Engineer: This site on a Streptomyces acyl carrier protein mixes exposed hydrophobic side chains with acidic ones. How does a nanobody cover the greasy parts without stranding a charge away from water?

The target is: MFDEMRSQMSQTPGTENGADRIPELWAEVLGAGSDPNLGFLENGGDSFRALTLSTRIHEETGVEIDFLDILESENVHALRDLLRSAADSS

The starting nanobody is: QLQLVESGGGLVQAGGSMRLSCAASGSSSRSIDGWHRQAPGKQRELVAAILDEIIMQDDSVKGRFTISRDNTKNTVYLQMNSLKVEDTAVYYCARQVRTGGRVELYWGQGTQVTVSS

Predicted starting complex, target first:
């Protein structure tokens, strides 16, 4: 087991959920030209990118988001709300 | 509880082929199985994933890599053909399992793939 590679799971997310990371991760997956006011699909997202973003969110925050919910996100703020809700239920 | 163990990595010449295996121990329900890779100095990236018969894969490996699942062996495979030096990375399998309305993500320890020119 690679303890250093798995230490990310022991990190405490900022403000309980790491929602501050969402705009950066969204842009990382969709590209720097993405519009935060348009939906994931409207920004050229697809299932591969949604699963990628789900995985990146988990790596950064420890919170698991269903990639199907990411696909249906209407803007970056909806995804931040989704993360906050998922973090609270844990 | 659920453990994932990768195998099949190693050294291979460019143009060659290699098959990675990810054996799961423990029971799990319906899952999304995937392979990720991390090259030196880079972030881990999703390479391919499978849910039932739906396959998702990165454009850079399309046509060269094939993900498959053998449910009788609880094992996921990544067949890698036409390997390039750029494919050199540690490859990790991952499994997302939905249990009771929760999504849980499990990782293997990784297997090194080195493609020499």
């Amino acid at each position: 087991m690679f303890d250093e590679m798995r230490s990310q799971m022991s990190q405490t997310p900022g403000t309980e959920n790491g929602a501050d990371r969402i705009p950066e991760l969204w842009a990382e997956v969709l590209g720097a030209g993405s519009d935060p006011n348009l939906g994931f699909l409207e920004n050229g997202g697809d299932s591969f990118r949604a699963l990628t973003l789900s995985t990146r969110i988990h790596e950064e925050t420890g919170v698991e988001i269903d990639f199907l919910d990411i696909l249906e996100s209407e803007n970056v703020h909806a995804l931040r709300d989704l993360l906050r809700s998922a973090a609270d239920s844990s | 509880q659920l453990q994932l163990v990768e195998s099949g990595g190693g050294l291979v010449q460019a143009g060659g082929s290699m098959r990675l295996s990810c054996a799961a121990s423990g029971s799990s329900s319906r899952s999304i199985d995937g392979w990720h890779r991390q090259a030196p100095g880079k972030q881990r990236e999703l390479v391919a994933a499978i849910l039932d018969e739906i396959i998702m894969q990165d454009d850079s490996v399309k046509g060269r890599f094939t993900i498959s699942r053998d449910n009788t062996k609880n094992t996921v495979y990544l067949q890698m053909n036409s390997l390039k030096v750029e494919d050199t990375a540690v490859y990790y399998c991952a499994r997302q399992v939905r249990t009771g309305g929760r999504v849980e993500l499990y990782w293997g320890q990784g297997t090194q793939v080195t493609v020499s020119s």

Analyst: Every structure and binding effect here is a presumably reasonable guess from computation, not a measurement. Numbering runs sequentially along each chain, with no antibody scheme.

Initially, binder Leu46 and Met56 cover target Phe48 and Leu51, binder Ile32 meets target Phe67, and binder His36 and Trp107 rest on target Thr55. Binder Arg44 and Arg98 form salt bridges with target Glu59 and Asp66, respectively, while CDR3 runs alongside target Glu64.

Engineer: Call the best design so far the parent sequence. What is predicted for the Q57L, R98L, V103T mutant?

Analyst: Decline. In the parent sequence, binder Gln57 grazes target Phe48, Arg98 pairs with target Asp66, and Val103 leans on target Glu64. The mutant has no reliable pose. Leucine cannot form the salt bridge, a plausible cost, but the mutations are not separated.

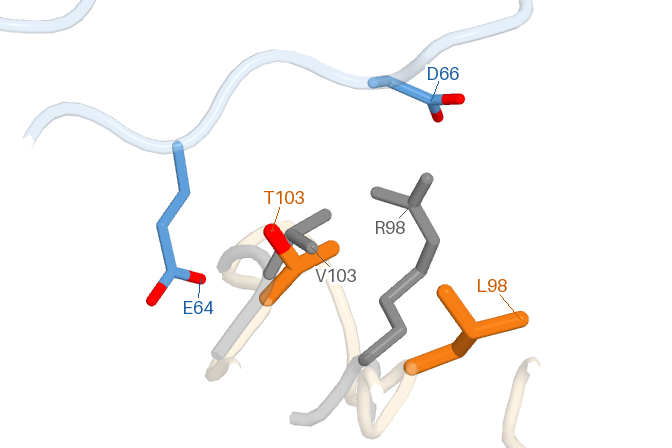
V103T and R98L overlaid on the parent pose, with old side chains gray, new ones orange, and target Glu64 and Asp66 blue. These views use one predicted model apiece and draw its polar contacts as dashes; the description keeps to bonds found in a majority of the models.

Engineer: If the binder carries M56V, D58L and L105N, is binding expected to strengthen?

Analyst: No, it is expected to weaken. Binder Met56 and Asp58 in CDR2 originally share target Phe48, and Leu105 meets target His58. Shrinking one hydrophobic side chain and making another polar may erode packing, though the mutant's placement is too uncertain to tell.

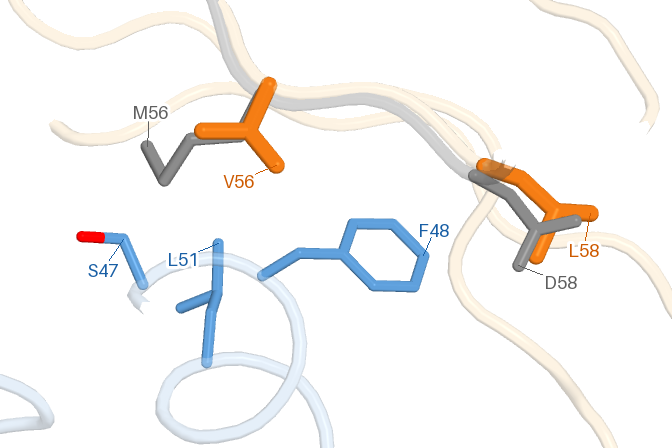
M56V and D58L overlaid on the parent pose, with target Ser47, Phe48 and Leu51.

Engineer: What's the predicted binding outcome of E104T?

Analyst: No meaningful shift, so the parent sequence stays. Binder Glu104 makes a backbone hydrogen bond to target Glu64, which threonine only brushes. Neither that bond nor the glutamate side chain seems essential.

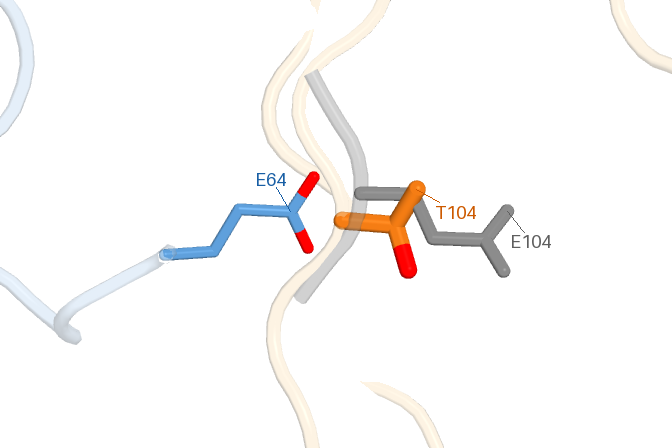
E104T beside target Glu64.

Engineer: Is L105Q an improvement over the parent sequence?

Analyst: No, it's predicted to be on par and isn't kept. Binder Leu105 lies against target His58 and hydrogen-bonds through its backbone to target Glu64; glutamine merely skims the latter. Binder Met56 also loses target Leu51, and binder Arg102 its hydrogen bond to the backbone of target Ser89. Leucine apparently contributes little here.

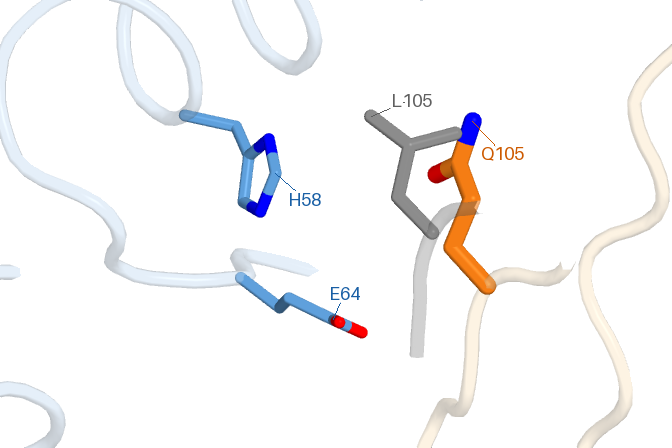
L105Q with target His58 and Glu64.

Engineer: What's the computed effect of Q96I on binding?

Analyst: Negative. Gln96 in CDR3 lightly touches target Leu51, Ser54 and Thr55, and with isoleucine no dependable complex emerges. Such faint contacts explain little, although a branched, nonpolar side chain may fit poorly beside two hydroxyl groups.

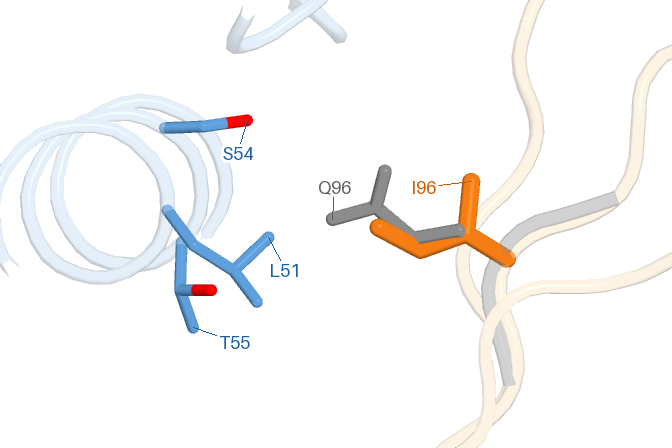
Q96I overlaid on the parent pose, with target Leu51, Ser54 and Thr55.

Engineer: Where does D58S stand relative to the parent sequence?

Analyst: Level with it in predicted binding, and not adopted. Serine contacts target Phe48 as aspartate does, so the charge seems dispensable. Binder Gln96 gains a hydrogen bond to target Ser54 and Arg98 gains packing against target Asp66, perhaps offsetting the lost contacts of binder Met56 with target Leu51 and binder Arg102 with target Ser89.

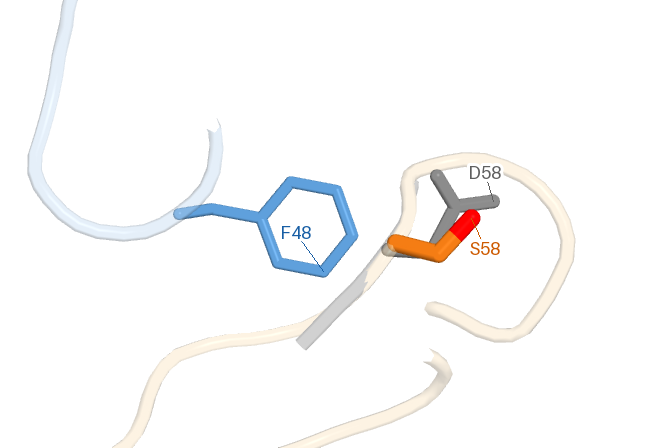
D58S beside target Phe48.

Engineer: Describe the modelled consequence of M56Y.

Analyst: Decline. Binder Met56 fits against target Ser47, Phe48 and Leu51, whereas the tyrosine mutant finds no convincing placement. Flexible methionine may follow this helical surface in a way that a bulky, rigid ring cannot.

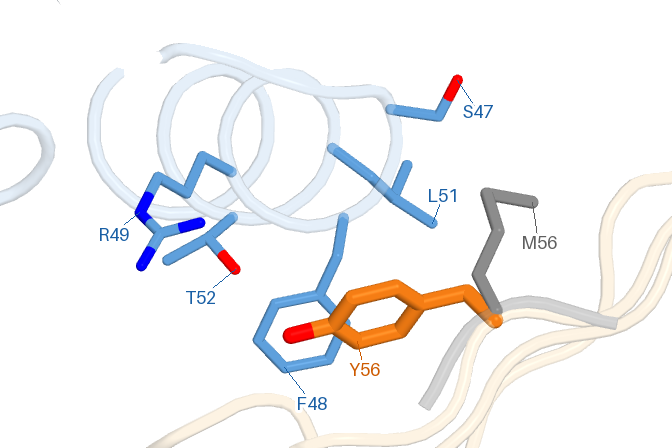
M56Y overlaid on the parent pose, near target Ser47, Phe48 and Leu51.

Engineer: With M56V, V103Y and L105H, would binding get stronger?

Analyst: No, the prediction is weaker binding. The original side chains touch the target around Phe48, Glu64 and His58, respectively, and the new contacts are unresolved. Valine may lack methionine's reach, but either CDR3 mutation could also be responsible.

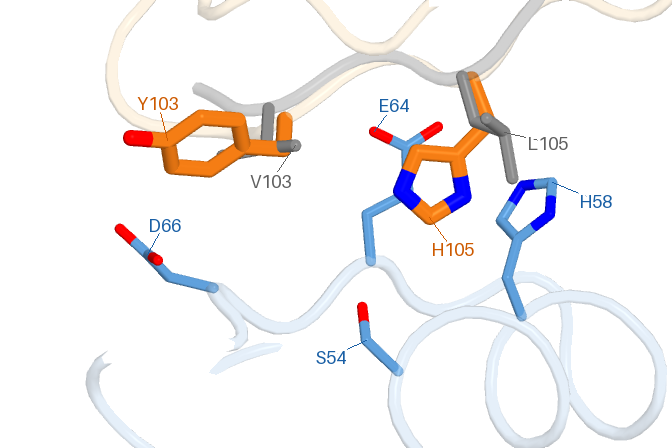
V103Y and L105H overlaid on the parent pose, with target Ser54, His58, Glu64 and Asp66.

Engineer: What's the outcome of I32L, Q96L and L105Q together?

Analyst: A reduction in predicted binding, with no trustworthy pose. L105Q is neutral alone, so suspicion falls on reshaping CDR1's Ile32 against target Phe67, or on again replacing binder Gln96 with a hydrocarbon side chain near target Ser54.

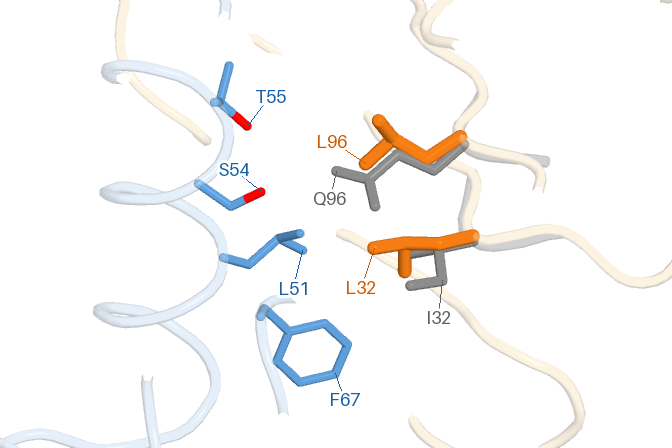
I32L and Q96L overlaid on the parent pose, with target Leu51, Ser54, Thr55 and Phe67.

Engineer: Does the I32Y, D58W, R98N mutant improve on the parent sequence?

Analyst: No, it's a predicted step backward. Large rings replace the side chains meeting target Phe67 and Phe48, and asparagine has no charge to offer target Asp66. Crowding and a lost salt bridge are both plausible, but there is no settled structure to distinguish them.

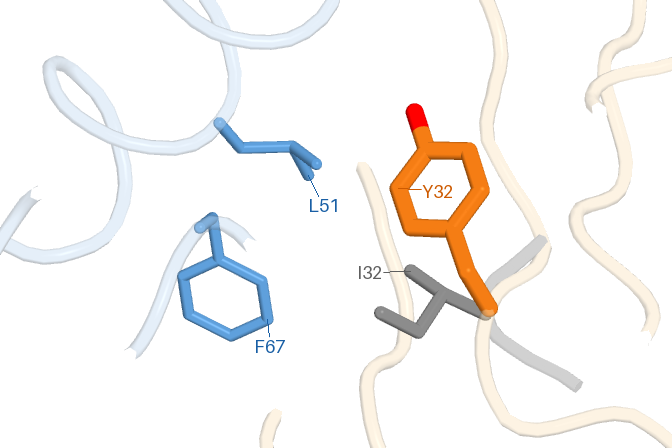
I32Y overlaid on the parent pose, with target Leu51 and Phe67.

Engineer: What's the expected effect of S31T, T99R and G100S?

Analyst: Neutral. These CDR1 and CDR3 positions make no persistent target contact before or after, which probably explains the tolerance. Binder Arg102 again loses its bond to target Ser89 without evident cost. The parent sequence stays.

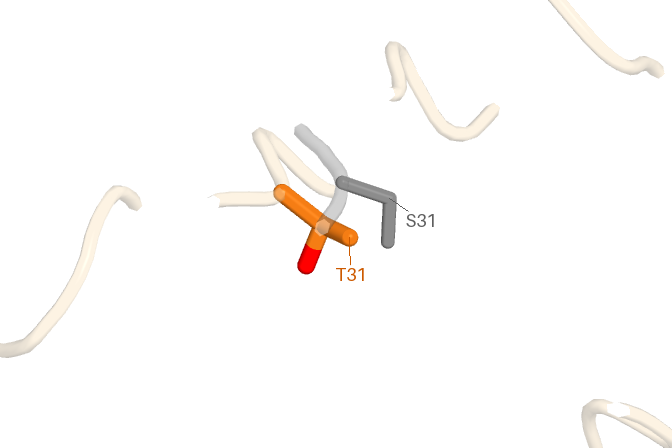
S31T, with no target residue close enough to draw.

Engineer: Where does the M56S, E104K, L105V mutant stand?

Analyst: Behind the parent sequence in predicted binding. Smaller side chains replace those reaching target Phe48 and His58, and the charge beside target Glu64 reverses. Lost packing might outweigh any new attraction, but the mutant's geometry is uncertain.

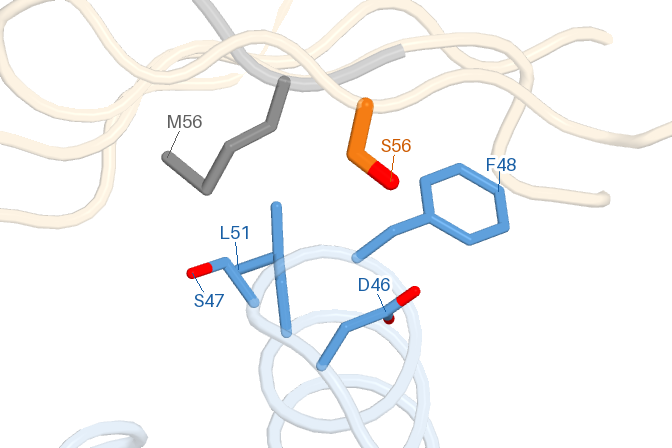
M56S with target Asp46, Ser47, Phe48 and Leu51.

Engineer: Give me a verdict on predicted binding with A49Y, V103A and E104Q.

Analyst: Decline. Ala49 in CDR2 just reaches target Leu51, so tyrosine may not have room. Binder Val103 and Glu104 both engage target Glu64, and alanine offers less packing surface than valine. No clear pose is available to single out a cause.

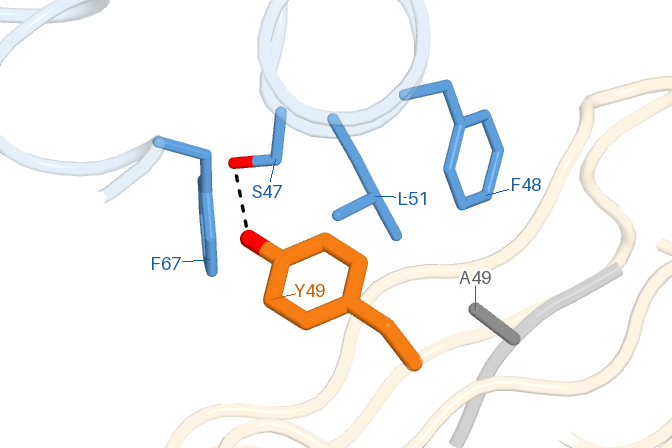
A49Y with target Ser47, Phe48, Leu51 and Phe67.

Engineer: Would I32Y, M56I and R102Q strengthen binding?

Analyst: No, they are predicted to weaken it, leaving the binder without a well-defined position. The original residues contact target Phe67, the Phe48 patch and Ser89, respectively. That last contact disappears harmlessly in other mutants, so the altered hydrophobic shapes are likelier causes.

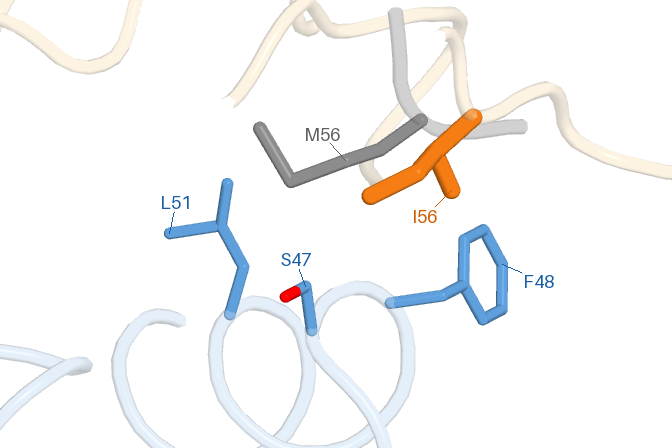
M56I with target Ser47, Phe48 and Leu51.

Engineer: What's the binding outcome of L105F?

Analyst: A large predicted improvement, making this the new parent sequence. Where leucine packs against target His58 alone, phenylalanine reaches target Ser54, His58, Glu64 and Ile65, keeping the backbone bond to Glu64. Binder Gln96 gains a hydrogen bond to target Ser54, and binder Val103 gains target Ile65. Binder Met56 gives up target Leu51, and binder Glu104 its backbone bond.

The flat ring probably fills a space between the target's helix and loop that neither leucine nor glutamine fills well.

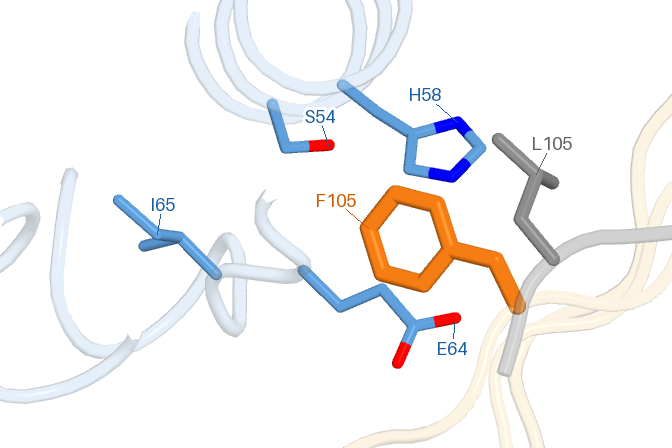
L105F with target Ser54, His58, Glu64 and Ile65.

Engineer: Is adding R30D, L51D and E104T an improvement over that parent sequence?

Analyst: Yes, a predicted improvement, and all three carry forward. The contacts don't explain it. Before and after, binder position 30 in CDR1 has no lasting contact, position 51 in CDR2 grazes target Phe67, and position 104 in CDR3 grazes target Glu64. E104T alone is neutral in the starting sequence, and no single mutation can take credit here.

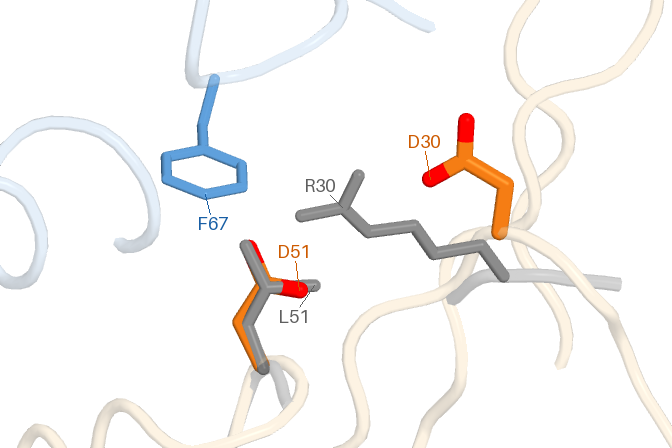
Binder mutations L51D and R30D, with target Phe67.

Engineer: What's the predicted effect of R98H, R102Y and F105W?

Analyst: Strongly negative, so the parent sequence stays. Binder His98 hydrogen-bonds to target Asp66 and touches target Phe67, but lacks arginine's salt bridge and contact with target Leu68. Binder Tyr102 loses a faint touch on target Ser89 and Ser90. Binder Trp105 still meets target Ser54 and Glu64, but loses His58 and the backbone bond.

Binder Ile32 also parts from target Leu51, and binder Gln96 loses its bond to target Ser54. Tryptophan may be too large, though the lost salt bridge could matter as much.

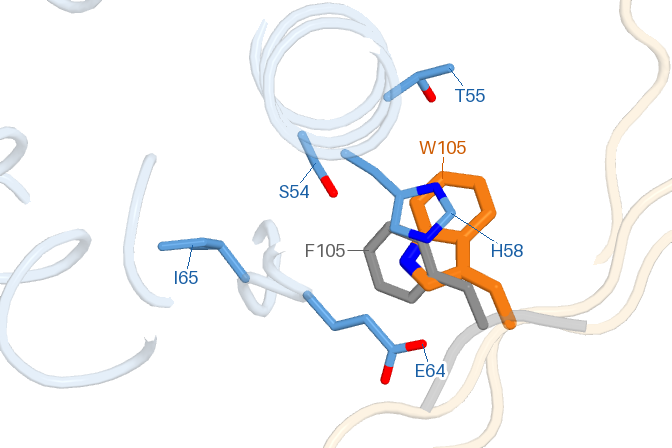
F105W with target Ser54, Thr55, His58, Glu64 and Ile65.

Engineer: Which design is best overall?

Analyst: The one carrying R30D, L51D, E104T and L105F. It has a confidently modelled interface and is predicted to bind far better than the start.

Its sequence is: QLQLVESGGGLVQAGGSMRLSCAASGSSSDSIDGWHRQAPGKQRELVAAIDDEIIMQDDSVKGRFTISRDNTKNTVYLQMNSLKVEDTAVYYCARQVRTGGRVTFYWGQGTQVTVSS

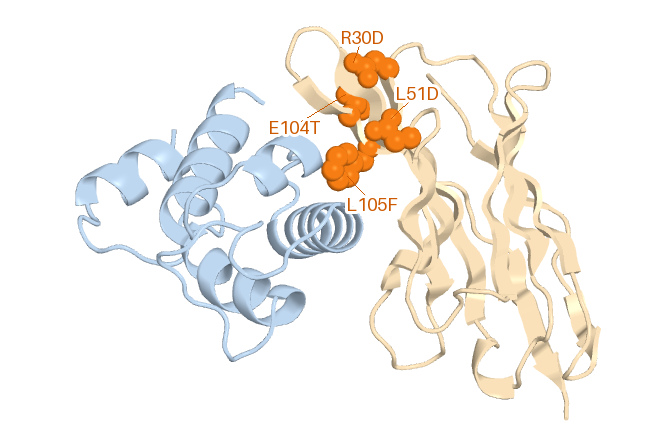
The final complex, with the target pale blue, the binder pale orange and the mutated side chains as orange spheres.

Engineer: What does this target want from a binder?

Analyst: The predictions favor phenylalanine at binder position 105, lying against target Ser54, His58 and Glu64. Around it, they favor polar Gln96 bonding to target Ser54, positive Arg98 pairing with target Asp66, and compact Val103 along the target's Glu64 to Asp66 loop, although the last two change only in combinations.

Hydrophobic cover comes from binder Ile32 on target Leu51 and Phe67, Leu46 on target Phe48 and Leu51, and flexible Met56 on target Ser47 and Phe48. In the framework, His36 and Trp107 meet target Thr55, and Gln43 hydrogen-bonds to target Arg56. Binder positions 58 and 104 tolerate small polar residues.

The predictions argue directly against M56Y and Q96I. Less certainly, from combined mutations, they discourage shortening Met56, putting tyrosine at binder position 32, removing the charge of Arg98, or enlarging Phe105 to tryptophan.